# Mutating a nanobody against a DUF2288 protein

The starting design was a 121-residue nanobody modelled against a DUF2288 domain-containing protein from Pseudomonadota. All structures and binding outcomes here came from computer prediction, and none was measured experimentally.

Target: MQDEFKSLRDKLHAEFAQVDWKEIERFFSRGMLINVSKELDLLAVAEAMANDDRKSVQFWIDSGGVARMTDDIALDFARRQPALWAVVVAPWILVQERIIH

Starting nanobody: QVQLQESGGGLVQAGGSLRLSCAASGTTFSFSGMGWYRQAPGKEREFVAAIYRGGDTRYADSVKGRFTISRDNAKNTVYLQMNSLKPEDTAVYYCAVRGFGGGRAGLETYWGQGTQVTVSS

The two are predicted to dock like this:
Amino acid sequence: MQDEFKSLRDKLHAEFAQVDWKEIERFFSRGMLINVSKELDLLAVAEAMANDDRKSVQFWIDSGGVARMTDDIALDFARRQPALWAVVVAPWILVQERIIH
Amino acid sequence: QVQLQESGGGLVQAGGSLRLSCAASGTTFSFSGMGWYRQAPGKEREFVAAIYRGGDTRYADSVKGRFTISRDNAKNTVYLQMNSLKPEDTAVYYCAVRGFGGGRAGLETYWGQGTQVTVSS
Repeated sequence: MQDEFKSLRDKLHAEFAQVDWKEIERFFSRGMLINVSKELDLLAVAEAMANDDRKSVQFWIDSGGVARMTDDIALDFARRQPALWAVVVAPWILVQERIIH
Repeated sequence: QVQLQESGGGLVQAGGSLRLSCAASGTTFSFSGMGWYRQAPGKEREFVAAIYRGGDTRYADSVKGRFTISRDNAKNTVYLQMNSLKPEDTAVYYCAVRGFGGGRAGLETYWGQGTQVTVSS
């Protein structure tokens, strides 16, 4: 269902999920995963990407907070099996390790 | 095939309470999150609450402190306890589940048919 939502943020809540690495591993092979550093607000990054806010996205890319998932991070997730947040901003899947407190 | 069945809606006076339920079926489906949305007549659909696999919850500001989302994993059911109801809570409430339904599409969201909640003043 892609009905009109009150806001983009409401729409993104419907696409927000907690996943295991095994569930998204196949998308890493296809180059579809974007890693979002733990310090960033994942919903804010997703919203900026969906709005084509190129300035904000470029800033995060330049600072290393947003990047295509690397082999090192993928291996780390496969070994540790941490809980992960995911949100789809087509064609990408944004992924951020869940911080447990 | 995932099927969602909402229940618990109805007519209630302002200040009252209702508990909505959403039972999910589809035993091969892994749910990553479950939540509630609502849509009042002539308005766009808005987020109400969600509960995720790890137990984290999120709420819309308009319902914080009044609504509580919970899950019974044994029954594959999510609940929304709605207290201190106001006329502006009047809407059709939709259950939503997020998960990997198979195939190459990845993460998908499935919606229920909705249950009417009417709060009279």

Residues are numbered sequentially along each chain, without an antibody numbering scheme.

Framework residues Y37, E44 to F47 and W111 lay along the target's N-terminal segment, between D3 and A14. In CDR1, S32 paired backbone to backbone with target strand residue Q18. In CDR2, Y52 rested on target F16, A17 and W85, R53 formed salt bridges with target D20 and E23, and D56 formed one with target R98. In CDR3, F100 lay against target V19, E23 and I24.

Each mutant was made from, and compared with, the best design so far, called the working design.

## D56→N and T109→I

The mutant with D56→N and T109→I came out far behind in the prediction. D56 had paired with target R98, and T109 had hydrogen-bonded to the backbone of target A14. Asparagine lacks the charge and isoleucine the hydroxyl, so either could have mattered, but no reliable pose emerged to show which.

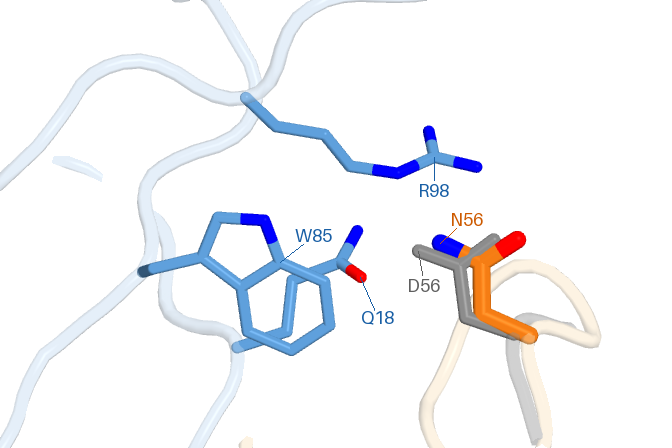
D56→N overlaid on the earlier pose near target Q18, W85 and R98, with the old side chain gray, the new one orange and the target blue. The close-ups each come from a single predicted structure, whose polar contacts are dashed; only those that persist from model to model count as bonds in the text.

## S32→N and R98→K

Together, S32→N and R98→K in the binder gave a predicted gain. N32 kept serine's bonds to target Q18, gave up packing on A17 and reached E23 with a hydrogen bond. Binder R98 had bonded to the backbone of target A14 and E15; K98 kept the A14 bond, packed along E15 to A17 and formed a salt bridge with E15. Both plausibly suited this acidic stretch, and the mutant became the working design.

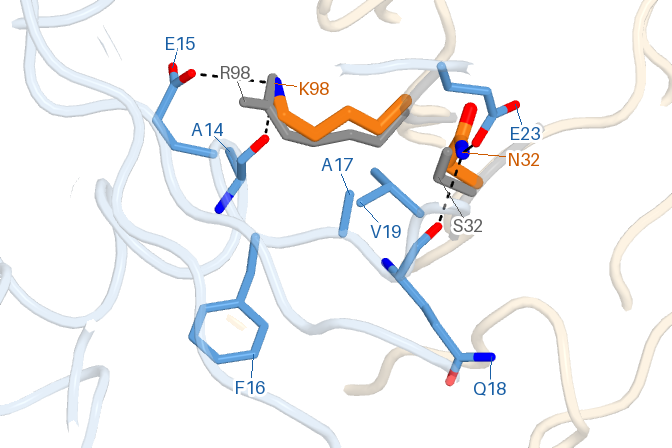
Binder R98→K and S32→N beside target A14 to V19 and E23.

## Y52→I and R58→E

Y52→I with R58→E was far inferior by the score and could not be placed with confidence. Y52 had covered target F16, A17 and W85, and R58 had also leaned on F16. The smaller, branched isoleucine may have covered this aromatic patch poorly, although the charge reversal could also have contributed.

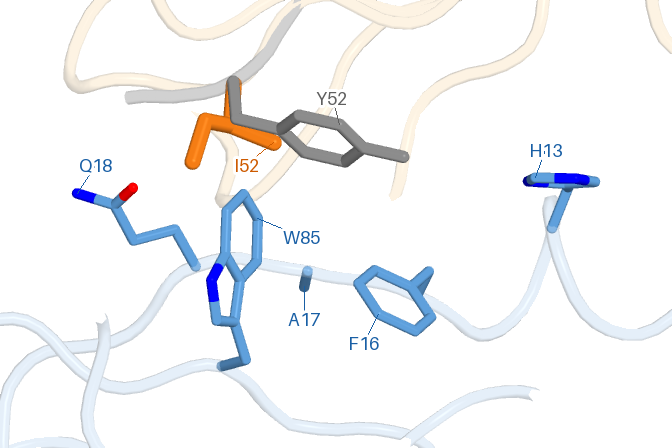
Y52→I superimposed on the earlier pose, with target F16, A17 and W85.

## D56→Q and R104→E

With D56→Q and R104→E, the nanobody was predicted to bind more weakly. Q56 still packed on target W85 but lost aspartate's packing and salt bridge with target R98. R104 had only grazed target F27, whereas E104 bonded through its backbone to target R30. The missing charge pair is the likelier explanation.

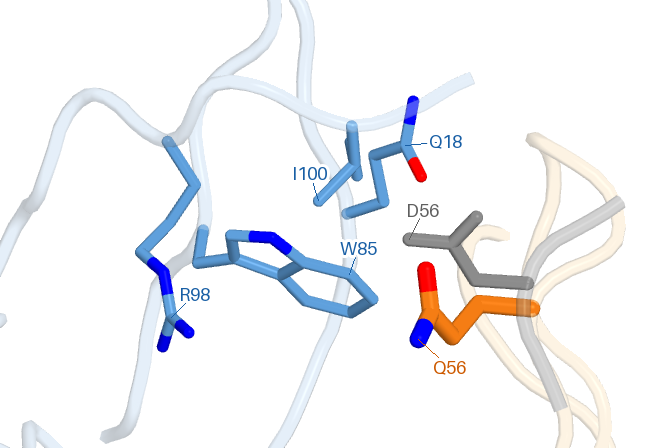
D56→Q near target Q18, W85 and R98.

## R53→E and L107→Y

Combining R53→E and L107→Y brought a large predicted loss, with no trustworthy pose. R53 had paired with target D20 and E23, which a glutamate would be expected to repel. L107 had fitted against target A17 and V88, where tyrosine may have been too bulky.

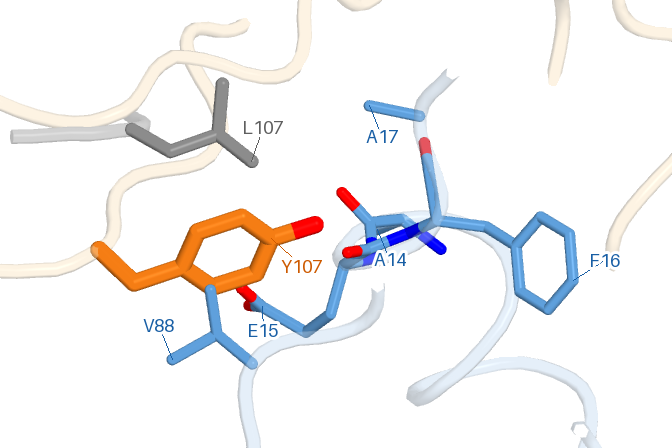
L107→Y laid onto the earlier pose, near target A17 and V88.

## N32→S and R104→Y

The pair N32→S and R104→Y came out behind in the prediction. Restored serine only brushed target A17 and Q18, without asparagine's bonds to Q18 and E23. Y104 exchanged a marginal contact with target F27 for packing on A90 and P91. This supported asparagine at 32, though it did not isolate its effect.

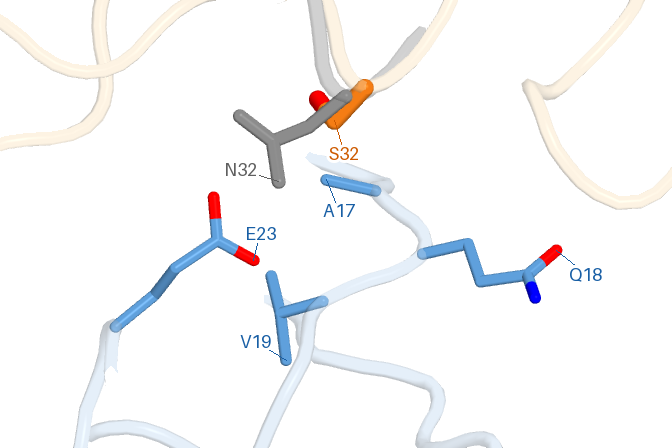
N32→S beside target A17, Q18, V19 and E23.

## Y52→E and F100→L

Y52→E and F100→L left the nanobody far inferior by the score, and its placement uncertain. Glutamate put a charge where a ring had met target F16 and W85. Leucine offered less surface than phenylalanine to target V19, E23 and I24. Reduced nonpolar packing at either site could explain the result.

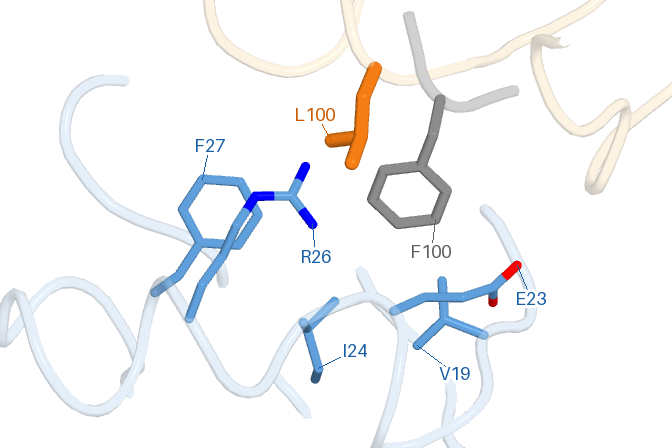
F100→L overlaid on the earlier pose, with target V19, E23, I24 and F27.

## Y52→R and G106→Y

The mutant carrying Y52→R and G106→Y was predicted to bind much more weakly, and had no dependable pose. Flexible, charged arginine was probably a poor substitute for the ring on target F16 and W85. G106 had lain at the edge of target R26 and F27, and tyrosine may have crowded that spot.

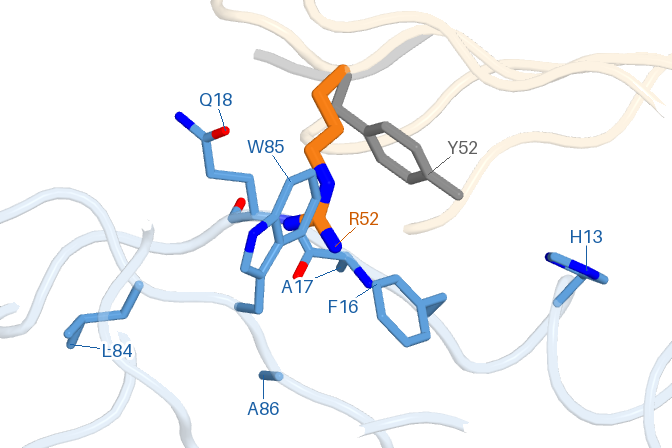
Y52→R superimposed on the earlier pose, near target F16, A17 and W85.

## N32→I and R53→S

For N32→I with R53→S, the predicted loss was large and the pose unresolved. Isoleucine's side chain cannot make asparagine's hydrogen bonds, and serine cannot replace arginine's salt bridges with target D20 and E23. Both old residues had engaged target E23, which may have been left without a partner.

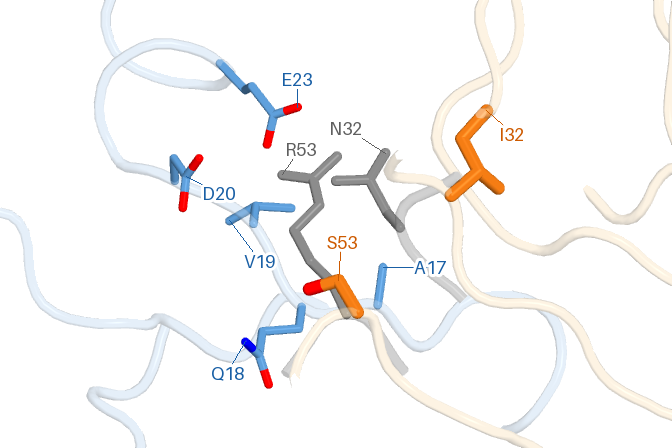
N32→I and R53→S laid onto the earlier pose, with target Q18, D20 and E23.

## G54→W and R58→P

G54→W together with R58→P fell far behind in the prediction, giving no credible complex. G54 had made only glancing contact with target Q18 and R98, while R58 had packed on target F16. Tryptophan may have been too large, or proline, which lacks a backbone NH, may have distorted the nanobody's strand.

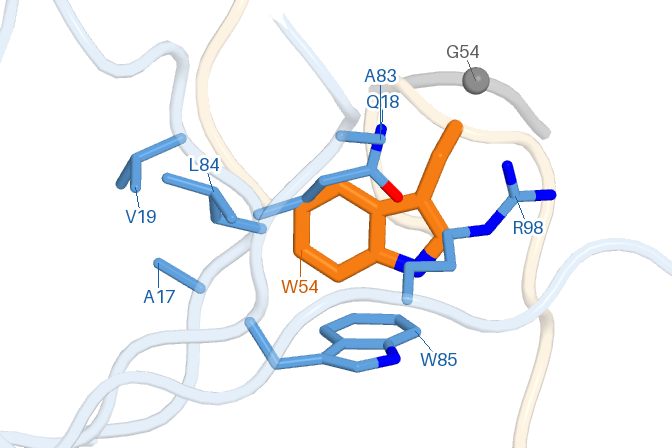
G54→W overlaid on the earlier pose, near target Q18, A83 and R98.

## D56→L and T109→Y

With D56→L and T109→Y, predicted binding was much weaker and the pose unreliable. Leucine might still pack on target W85 but could not pair with target R98. Tyrosine has a hydroxyl, but probably holds it too far out to reproduce threonine's bond to target A14.

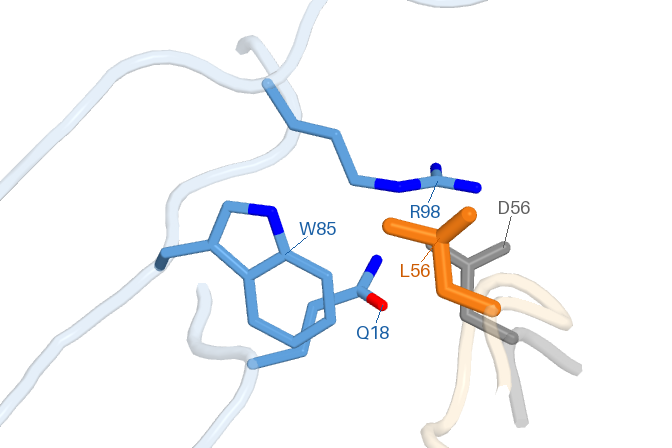
D56→L with target Q18, W85 and R98.

## N32→D and Y52→D

Introducing N32→D and Y52→D produced a large predicted loss and no convincing pose. Aspartate at 32 replaced a hydrogen-bond donor to target E23 with a like charge. At 52 it removed the ring from target F16, A17 and W85. Either could have been costly.

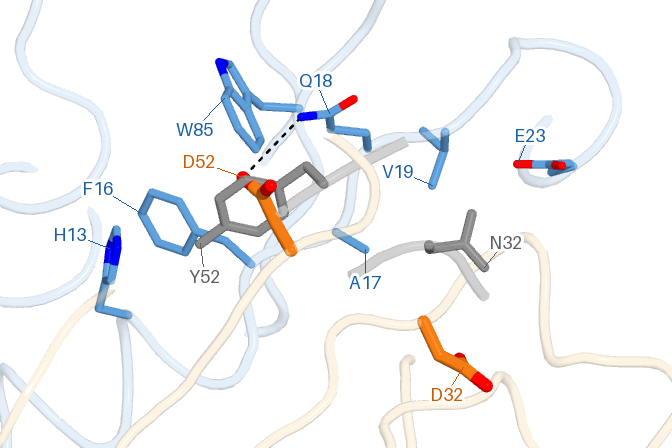
N32→D and Y52→D near target F16, Q18, E23 and W85.

## S30→T and G54→Y

The mutant with S30→T and G54→Y was superior by the score. S30 by then had no stable target contact, and T30 merely brushed target E23. Where glycine had hardly reached the target, Y54 packed on Q18, A83 and R98, bonded through its backbone to Q18 and R98, and hydrogen-bonded to D20. Binder Y52 and D56 also gained contacts with target Q18.

A ring with a polar tip suits such a mixed surface, so tyrosine probably supplied most of the gain, although it was not tested alone. Both mutations entered the working design.

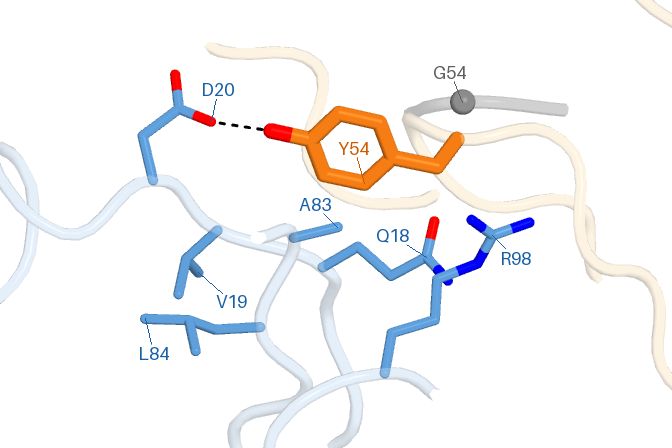
G54→Y among target Q18, D20, A83 and R98.

## D56→T and T109→I

D56→T paired with T109→I was far inferior by the score, with no reliable placement. D56 had now been engaging target Q18 as well as W85 and R98, and threonine is uncharged. Isoleucine again removed the hydroxyl facing target A14. Since both mutants containing T109→I also changed D56, its own cost remained unknown.

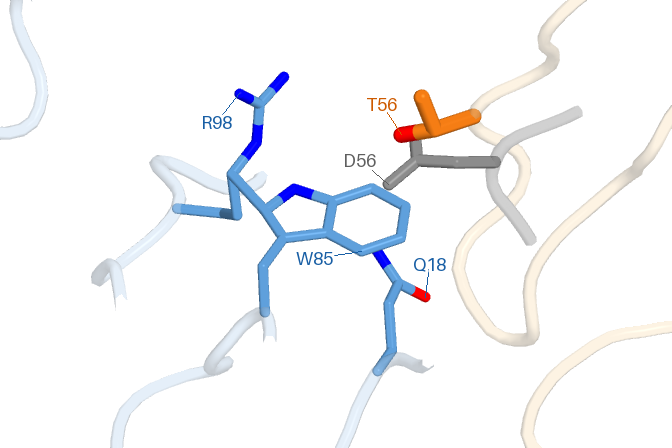
D56→T beside target Q18, W85 and R98.

## Y54→F and D56→W

Y54→F and D56→W together were predicted to bind far more weakly, and the pose was uncertain. Phenylalanine kept the ring but lacked a hydroxyl to offer target D20. Tryptophan replaced the charge facing target R98 with bulk, so the loss could not be assigned to the hydroxyl alone.

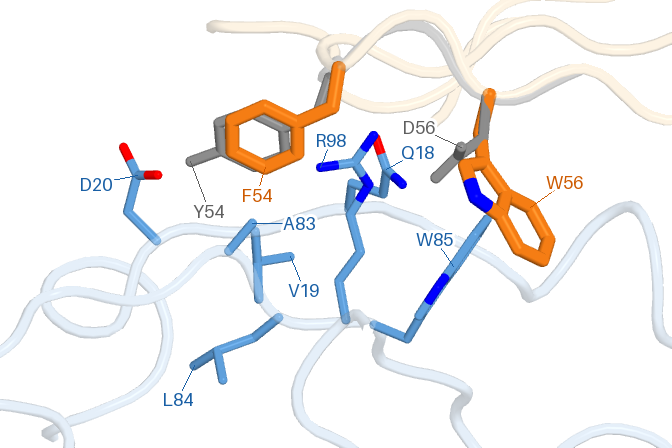
Y54→F and D56→W superimposed on the earlier pose, with target Q18, D20, W85 and R98.

## Y52→M and A105→I

A large predicted loss followed Y52→M and A105→I, without a trustworthy pose. Methionine is nonpolar but lacks the flat face that Y52 had presented to target F16 to Q18 and W85. A105 had just skimmed target R26 and F27, and isoleucine may have been hard to accommodate there.

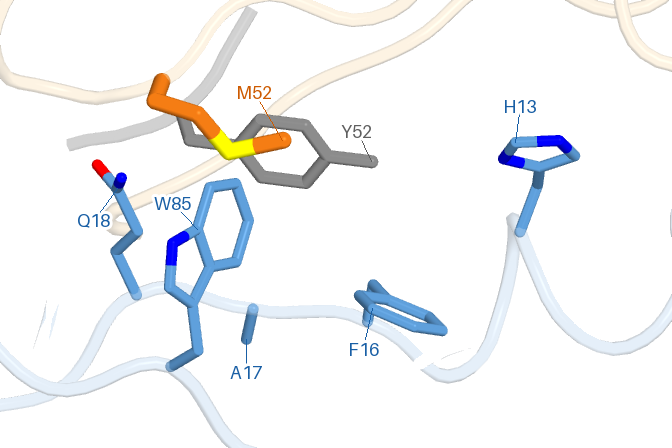
Y52→M laid onto the earlier pose, near target F16, A17, Q18 and W85.

## R53→Y and D56→F

The R53→Y and D56→F mutant came out far behind in the prediction and could not be positioned reliably. Neutral rings replaced both the arginine paired with target D20 and E23 and the aspartate paired with target R98. Added surface apparently could not substitute for complementary charge.

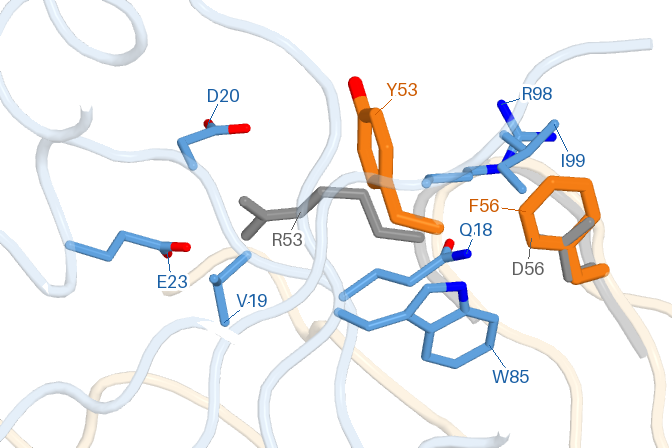
R53→Y and D56→F overlaid on the earlier pose, with target D20, E23, W85 and R98.

## G103→A and R104→G

With G103→A and R104→G, the nanobody came out ahead in the prediction and became the working design. Neither position made a lasting target contact before or after, so the contacts did not explain the gain. A change in the shape or flexibility of CDR3 is one possibility.

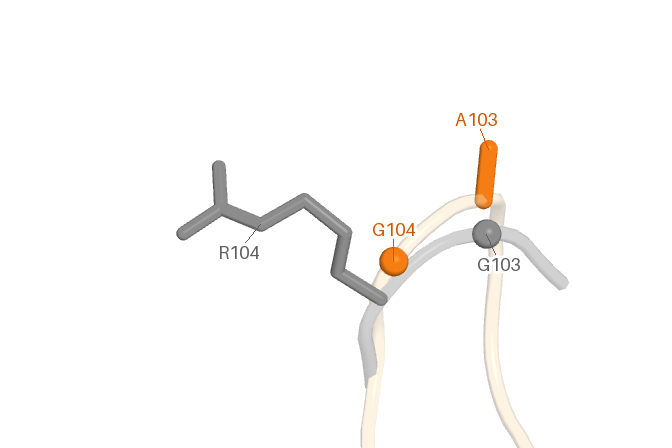
R104→G and G103→A, with no target residue close enough to be drawn.

## The resulting design

The best design overall carried S30→T, S32→N, G54→Y, R98→K, G103→A and R104→G. It was far superior to the start by the score, and its interface was predicted with confidence.

Final nanobody: QVQLQESGGGLVQAGGSLRLSCAASGTTFTFNGMGWYRQAPGKEREFVAAIYRYGDTRYADSVKGRFTISRDNAKNTVYLQMNSLKPEDTAVYYCAVKGFGGAGAGLETYWGQGTQVTVSS

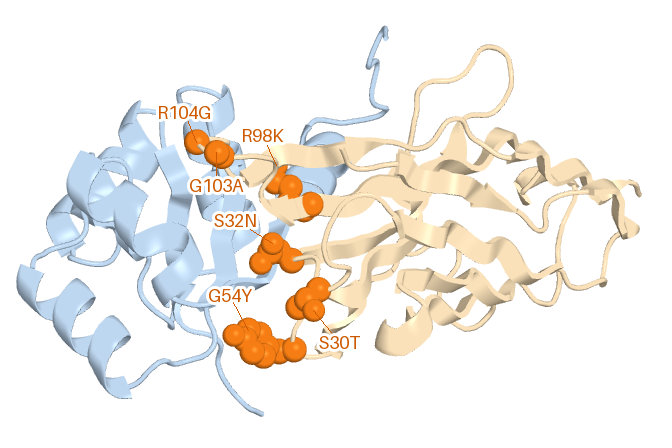
The final complex, with the target pale blue, the binder pale orange and side chains that differ from the start as orange spheres.

## What this target wants from a binder

Because mutations came in pairs, these preferences are inferences. The predictions favored a binder anchored along the target strand around Q18, with asparagine at 32 bonding to Q18 and E23, and tyrosine at 54 covering Q18 and A83 while reaching D20.

They also favored matched charges: binder R53 against target D20 and E23, binder D56 against target R98, and binder K98 against target E15. Nonpolar packing came from Y52 on target F16 and W85, F100 on target V19, I24 and F27, and L107 on target A17 and V88. Small, polar T109 bonded to target A14. Framework residues Y37, E44 to F47 and W111 held the target's N-terminal segment throughout the working designs but were never varied.

The predictions argued against replacing the ring at 52, removing the charge at 53 or 56, or placing an acid beside target D20 and E23. Every mutant that added bulk at binder positions 105 to 107 also lost, though each carried another suspect mutation.